# Redesigning a nanobody against a cyanobacterial acyl carrier protein

The target is acyl carrier protein from Cyanophyceae: MPIIDSVSNTSVSSTDNGHIAPPQEPITAATIQAWLVSYLAEMLEIEPDEVDITLDFNDYGLDSSAAVGITGDLEEWLKQELAPTLLYDYPSVESLAQHLANELKGEA

The starting binder is a nanobody, numbered sequentially along its chain: EVQLLESGGGEVQPGGSLRLSCAASGSSSRISVDSWYRQAPGKQREWVSTIGINGGTDYAESVKGRFTISRDNAKNTLYLQMSSLRAEDTAVYYCARLEFGRGGYGGETEYWGQGTLVTVKP

Modelled complex:
Amino acid sequence: MPIIDSVSNTSVSSTDNGHIAPPQEPITAATIQAWLVSYLAEMLEIEPDEVDITLDFNDYGLDSSAAVGITGDLEEWLKQELAPTLLYDYPSVESLAQHLANELKGEA
Amino acid sequence: EVQLLESGGGEVQPGGSLRLSCAASGSSSRISVDSWYRQAPGKQREWVSTIGINGGTDYAESVKGRFTISRDNAKNTLYLQMSSLRAEDTAVYYCARLEFGRGGYGGETEYWGQGTLVTVKP
């Protein structure tokens, strides 16, 4: 088990070198994809370029506990409630990122 | 640390074209995405386009079909090819790089260029 499961959810500071609060920054599919790749690389202890964005999450060997964890962390990052079936309905990095980007555009 | 420098702005007639460049210097092993934003006088900064780590692209509806984002990884340079320019495209254009911490818990770090002005004369 990764020891980091018990670590604080506190985010590291972001740096905006030009402005304090840009208000209209939509989260794109590419941004969500990058978050997911970074998340999976850490969880699987592999390099980010080894993450296959077309591979189903089940083929990584992720169990339901891991899926719930990813969904919860994704909800926190996006500041949005997500369906509990999300990773089942959109079972790859590529499909999930595109779906979420479409949802965020529609709800903006 | 990463430093971003935009170039290629200038004055252009409606219907004209420009290519913006954003040279990145410094290095990082983190995953990142690169984007263009713009800010017209008196308006909020708005997202224009993003290119991801595998080359996937996305565009704001207002620029789809007219603007093309691309990246030359060997030169560490981001491009925005703008065509069919309109008066409403007049703005300062900024490139941005968003780097991600490990496992999503590290948060993300934003790097911004200083901007390059594009003026589409009426």

Binding is never measured here, and every structure and outcome is a computed prediction.

## The three binding loops and the target's helical face

Trial 1. With the starting design as the reference, what happens when G106W and T109N are made in the binder's CDR3 loop?

Result: Predicted binding is reduced, and the reference stays. Neither original residue has a steady target contact, and the variant cannot be placed reliably, so contacts do not explain the loss. Tryptophan may restrict a loop shape that glycine allows.

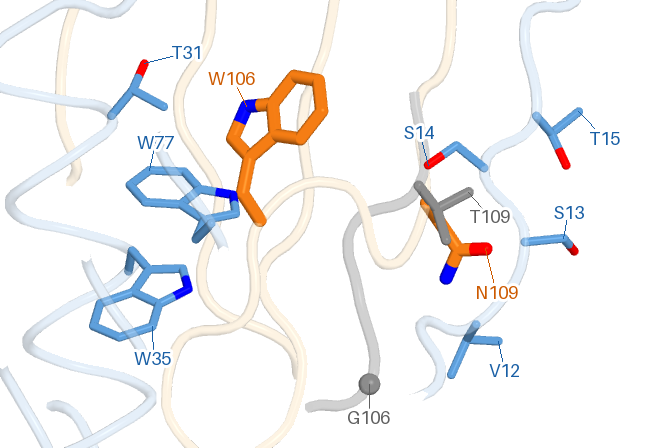
G106W and T109N are laid onto the earlier pose near target T31, W35 and W77, with old side chains gray, new ones orange and target residues blue. Throughout, dashed lines are the polar contacts of just the one model drawn; the description keeps to bonds found in a majority of the models.

Trial 2. How does the binder fare with G52R and N54G in CDR2, plus G106K in CDR3?

Result: Computed binding goes down sharply, and all three are discarded. In the reference, binder N54 hydrogen-bonds to target Q33, and binder G52 grazes target A30. The variant has no dependable pose. Glycine cannot make asparagine's side-chain bonds, and arginine may crowd the interface, but the effects cannot be separated.

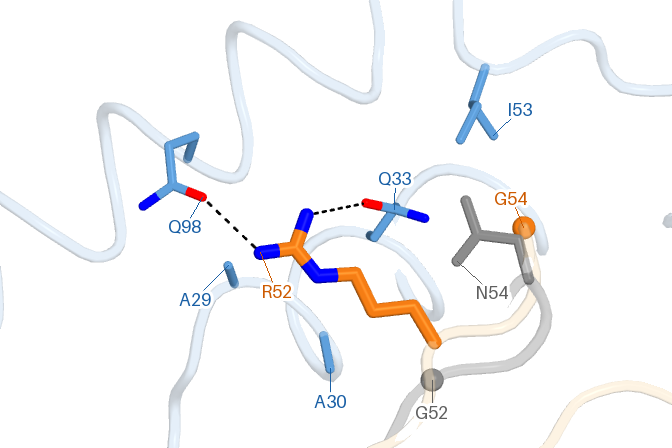
G52R and N54G are shown near target A29, A30 and Q33.

Trial 3. What do G101Q, G103M and Y111H do together in CDR3?

Result: The set is predicted to be neutral and is not kept. Although the pose shifts, binder position 101 retains its hydrogen bond to target S38, made through the backbone. Binder M103 only brushes target E42, and position 111 has no steady contact before or after.

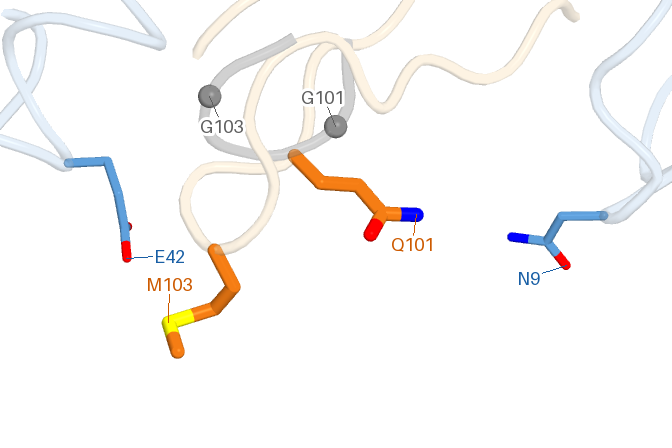
G103M and G101Q appear with target N9 and E42, the old binder laid onto the new pose.

Trial 4. What follows from I31N in CDR1 together with T50V in CDR2?

Result: The pair is predicted to be highly damaging and is dropped. Binder I31 rests against target A34, V37 and P48, whereas binder T50 only skims the surface. No reliable pose emerges for the variant. A polar asparagine plausibly suits that nonpolar patch poorly, though T50V may contribute.

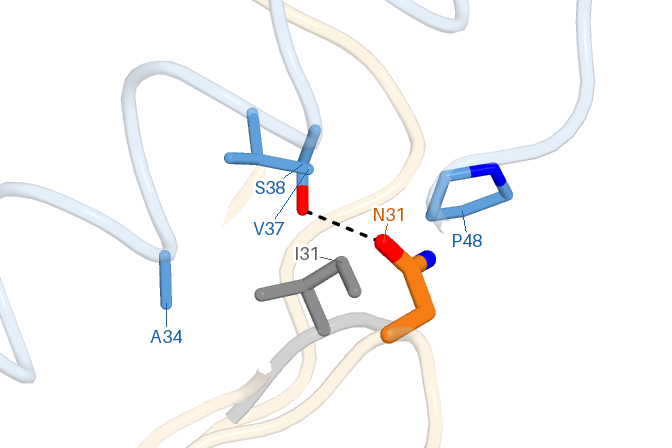
I31N is shown with target A34, V37, S38 and P48.

Trial 5. Does G103H alone in CDR3 make a difference?

Result: Predicted binding is essentially unchanged, so the reference stands. The glycine hardly meets the target. In a shifted pose, histidine packs against and hydrogen-bonds with target W35, S38 and Y39, while its backbone bonds to target E42. Extra contacts need not make a better design.

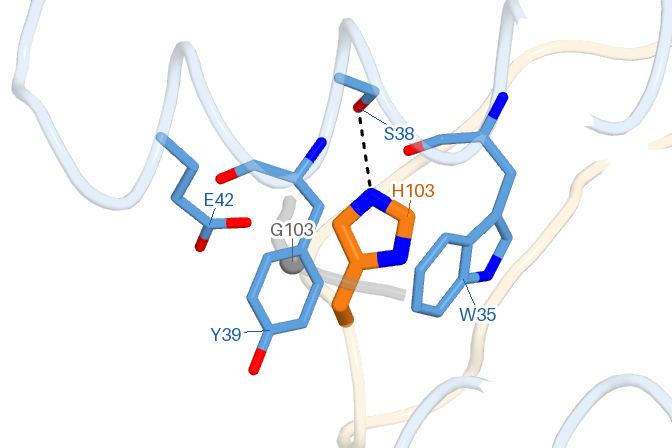
G103H appears with target W35, S38, Y39 and E42, the old binder laid onto the new pose.

## CDR2 and CDR3 across the interface

Trial 6. What is the effect of N54F in CDR2 with E108G in CDR3?

Result: Computed binding goes up, and this variant becomes the reference. Binder position 54 trades a hydrogen bond to target Q33 for packing against target V37 and I53, while position 108 gives up its bond to target W77. The pose shifts, and the losses include a salt bridge from binder D58 to target K105. Covering nonpolar side chains with phenylalanine may outweigh these, although neither substitution is tested alone.

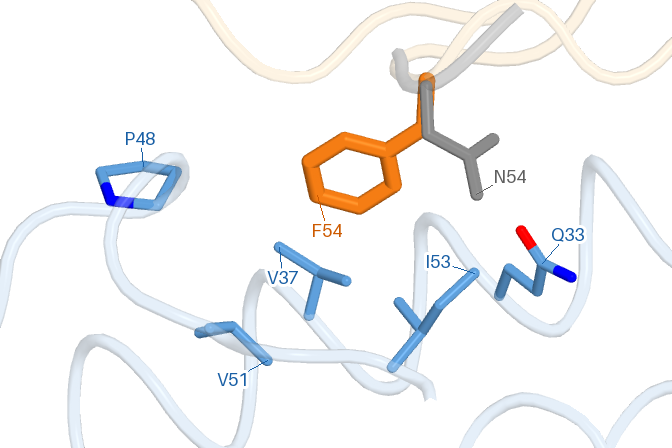
N54F is shown among target Q33, V37, P48, V51 and I53.

Trial 7. How does CDR3 respond to G101T, G104N and E110S?

Result: The combination is predicted to be deleterious and is set aside. As the pose moves, binder position 101 loses its backbone hydrogen bond to target S38, and position 104 loses those to target W35 and S38. Binder S110 also lacks the glutamate's bond to the backbone of target Q24. Any of these losses could matter.

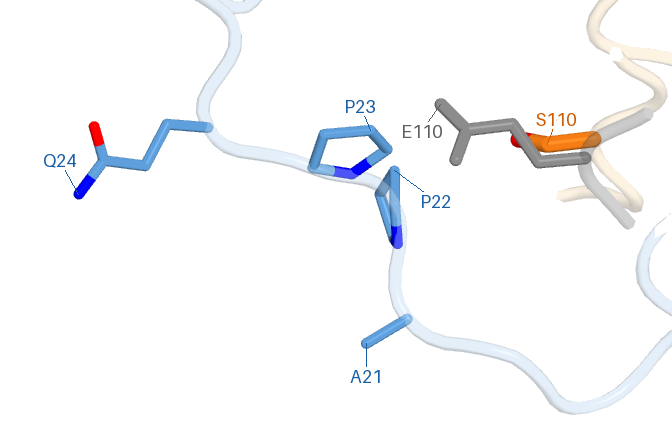
E110S is shown beside target A21, P22, P23 and Q24.

Trial 8. What does Y105N, which removes an aromatic ring from CDR3, do?

Result: It is predicted to be tolerated, with no gain, so tyrosine stays. Binder Y105 lies against target D73, while asparagine finds no steady partner. That contact appears to contribute little in this pose.

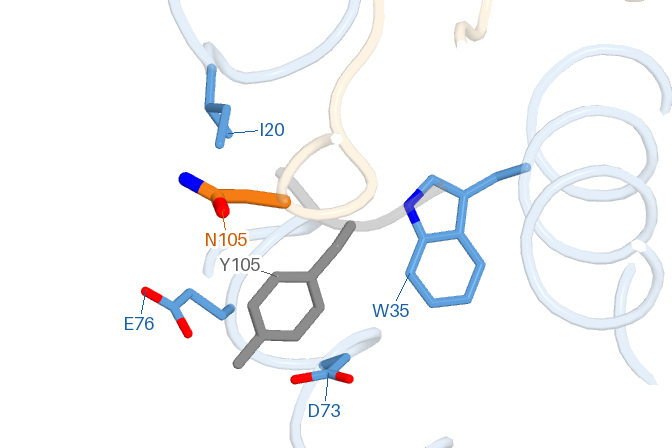
Y105N is shown with target I20, W35, D73 and E76.

Trial 9. What comes of combining F54G and D58E in CDR2 with E110D in CDR3?

Result: The variant is inferior by the score, and the reference holds. In a shifted pose, binder E58 reaches target T28, A29 and K105. However, binder G54 abandons target V37 and I53, and binder D110 loses the bond to the backbone of target Q24. The losses seem to outweigh the gains.

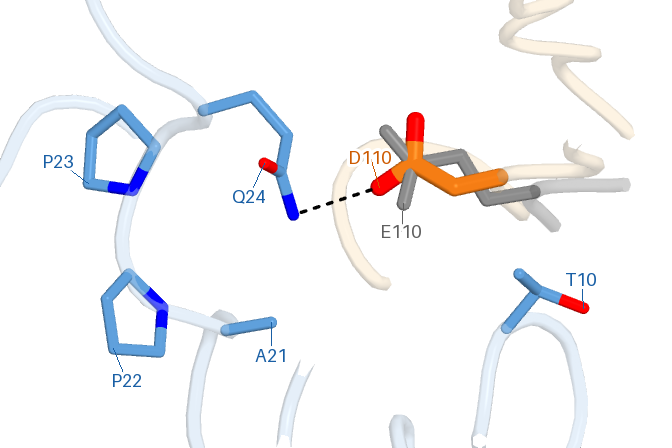
E110D is shown near target A21, P22, P23 and Q24.

Trial 10. And what does D58E do by itself?

Result: Predicted binding is improved, and D58E joins the reference. The binder's aspartate only grazes target K105. Glutamate, one carbon longer, packs against target T28 and A29 and hydrogen-bonds to T28 and the backbone of A29 and A30. These target residues mark the start of a helix, where exposed backbone amides generally welcome a negative charge, so the added reach probably explains the gain.

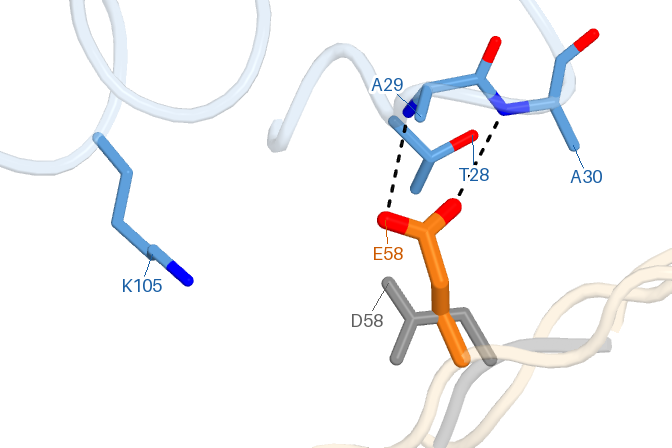
D58E is shown with target T28, A29, A30 and K105.

## CDR1 on the helix and CDR3 along the N-terminal loop

Trial 11. What happens when I31G removes a side chain from CDR1?

Result: Computed binding goes down steeply, so isoleucine is retained. Binder I31 sits against target A34, S38 and P48, and glycine keeps none of these contacts. This single substitution suggests that the patch needs a side chain to fill it.

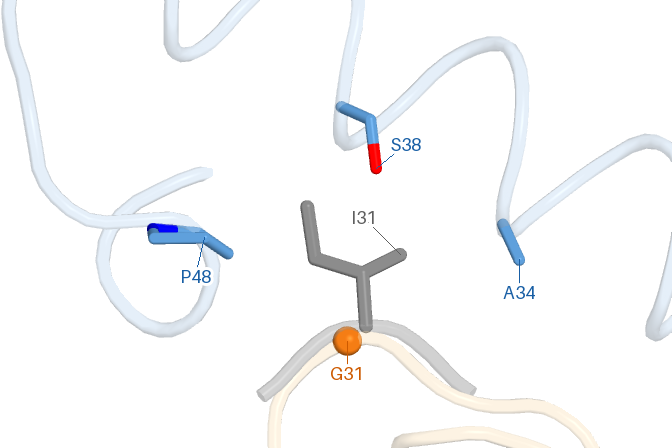
I31G is shown facing target A34, S38 and P48.

Trial 12. How does E110D fare alone in CDR3?

Result: Predicted binding is about the same, and the substitution is not adopted. Binder E110 now pairs backbone to backbone with target G18 and H19, whereas aspartate merely brushes target Q24. The contacts do not explain why this costs so little. Together with trial 10, the outcome points to F54G as the likely liability in trial 9.

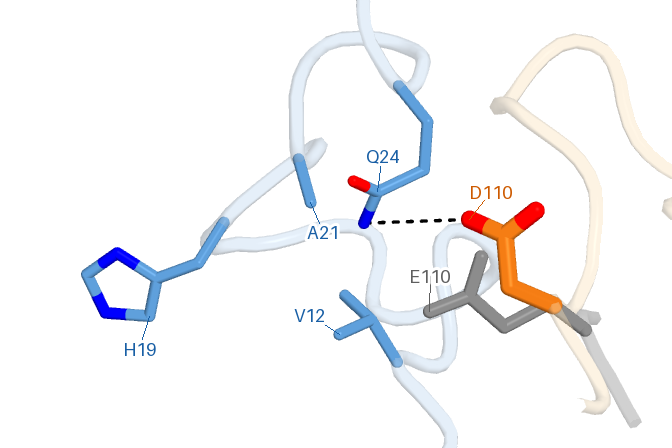
E110D is shown with target V12, H19, A21 and Q24.

Trial 13. What do I31V in CDR1 and G101I and G107L in CDR3 do as a group?

Result: The group is predicted to be advantageous and forms the new reference. Binder V31 keeps the contacts with target A34, S38 and P48. Binder positions 101 and 107, previously grazing target S38 and W77, now meet target I20, the isoleucine closely and the leucine lightly. Nearby CDR3 residues gain contacts with target W35, E42 and M43. Nonpolar packing may help settle the loop, but no substitution can be credited alone.

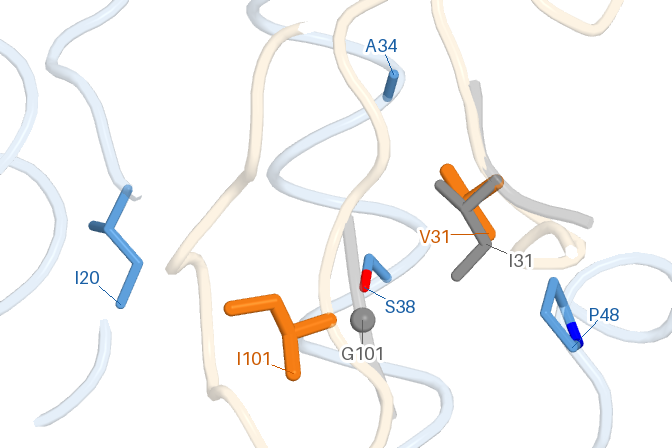
I31V and G101I are shown with target I20, A34, S38 and P48.

## The aromatic residues and glycines of CDR3

Trial 14. Does the hydroxyl group added by F100Y matter?

Result: Predicted binding is greatly reduced, and phenylalanine stays. Binder F100 nestles among target A34, W35, S38 and W77. Tyrosine loses the W77 contact, and a salt bridge from binder R30 to target E47 also disappears. The largely nonpolar site may have no room or partner for a hydroxyl.

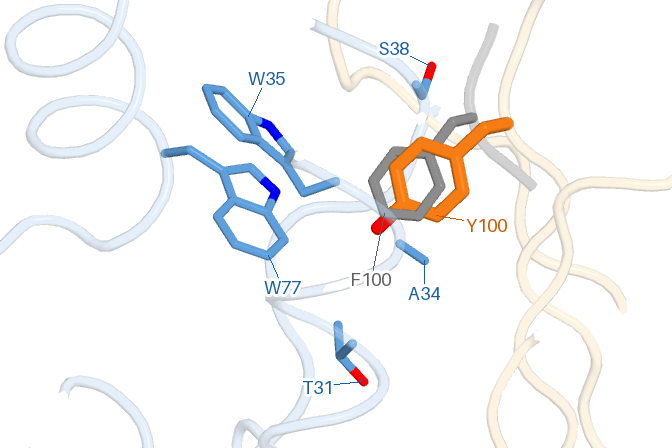
F100Y is shown among target T31, A34, W35, S38 and W77.

Trial 15. What about E110G and Y111L at the end of CDR3?

Result: This variant is far inferior by the score and is not kept. Binder G110 only skims target A21, losing the glutamate's packing there and the hydrogen bonds with target G18, H19 and Q24. Binder L111 loses the tyrosine's packing against target N17 and G18. Together, the substitutions appear to release the target's N-terminal loop.

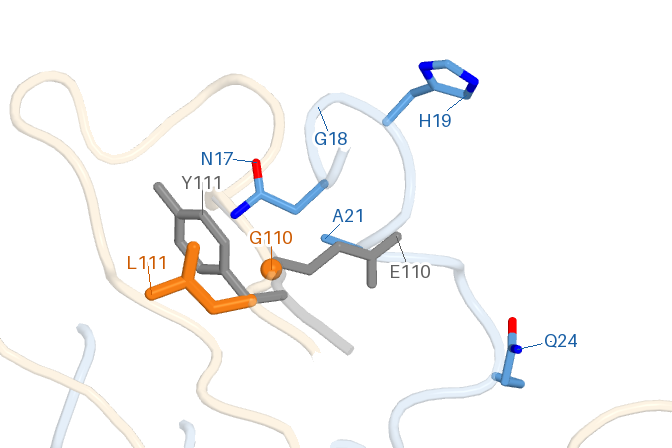
E110G and Y111L are shown along target N17, G18, H19, A21 and Q24.

Trial 16. How is G103N received in the middle of CDR3?

Result: The substitution is predicted to be neutral, leaving the reference as it is. Both glycine and asparagine hydrogen-bond to target E42 through the binder's backbone. As in trials 3 and 5, the side chain here seems to matter little.

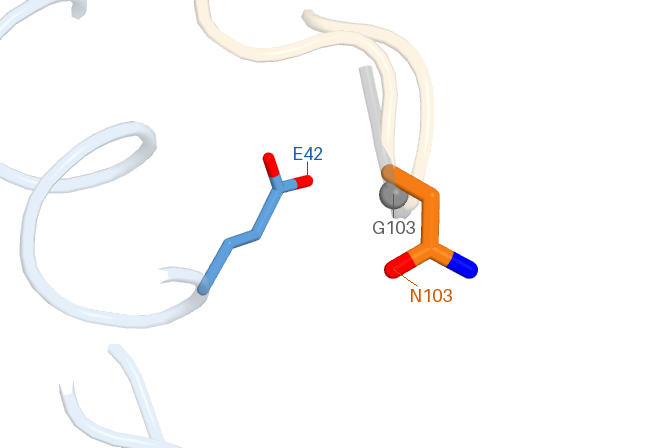
G103N is shown beside target E42.

Trial 17. What happens when G106Q is paired with Y111F in CDR3?

Result: The pair is predicted to be strongly deleterious and is discarded. Binder Q106 loses the glycine's backbone bond to target W35, and binder F111 lacks the tyrosine's contacts with target N17 and G18. Binder Y105 also stops packing against target E42 and M43. Glutamine may reshape the loop, although the missing hydroxyl at 111 could matter too.

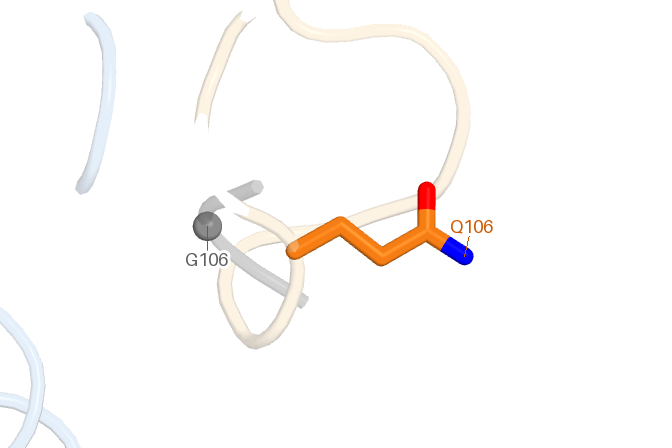
G106Q is shown with the old binder laid onto the new pose and no target residue close enough to draw.

Trial 18. What is the effect of exchanging two CDR3 rings through F100E and Y105M?

Result: Computed binding goes down a long way, and both rings are retained. The pose shifts, and neither new residue holds a steady contact. Binder position 100 leaves the site around target W35 and W77, and position 105 leaves target Y39, E42 and M43. Burying a charge beside tryptophans is probably costly, though Y105M may share the blame.

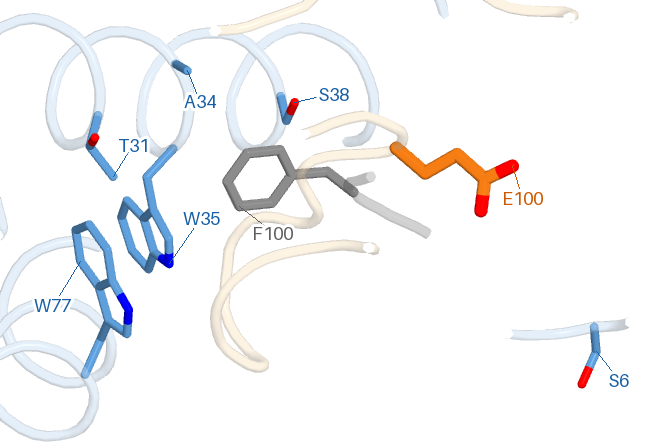
F100E is shown with target T31, A34, W35, S38 and W77.

Trial 19. How do R30G in CDR1 and G104T and L107Y in CDR3 play out?

Result: Predicted binding is reduced, so none is carried forward. Binder Y107 packs against target I20, which leucine only brushes, and hydrogen-bonds to target K79. However, removing binder R30 sacrifices a salt bridge with target E47 and packing against target P48, and binder T104 loses the backbone bond to target E42. The new contacts apparently do not compensate.

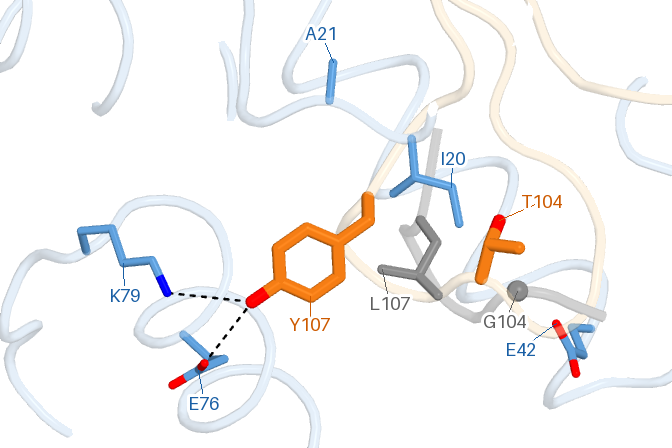
L107Y and G104T are shown with target I20, A21, E42, E76 and K79.

## The whole interface

The best design comes from trial 13 and carries I31V, N54F, D58E, G101I, G107L and E108G. Its predicted binding is greatly improved over the start, and its interface is modelled with moderate confidence.

Its sequence is: EVQLLESGGGEVQPGGSLRLSCAASGSSSRVSVDSWYRQAPGKQREWVSTIGIFGGTEYAESVKGRFTISRDNAKNTLYLQMSSLRAEDTAVYYCARLEFIRGGYGLGTEYWGQGTLVTVKP

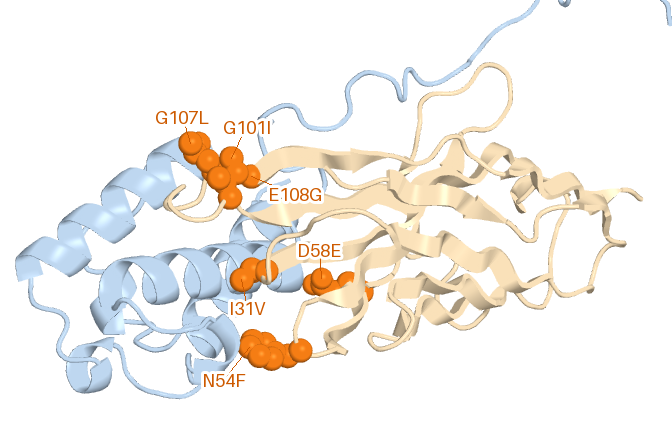
The final complex has the target in pale blue and the binder in pale orange, with side chains that differ from the start as orange spheres.

The predictions favor nonpolar binder side chains over the target's helical face. They prefer phenylalanine at 100 against target W35 and W77, valine or isoleucine at 31 against target A34 and P48, and probably phenylalanine at 54 against target V37 and I53. At binder position 58, they favor glutamate, which reaches the helix start at target T28 to A30.

Less certainly, because the evidence comes from combined substitutions, they favor binder I101 and Y111 along the target's N-terminal loop, binder R30 beside target E47, and glycines at binder positions 104 and 106. Binder position 103 accepts varied side chains without gain. The predictions argue against glycine or asparagine at 31, a hydroxyl or negative charge at 100, and trimming positions 110 and 111 together.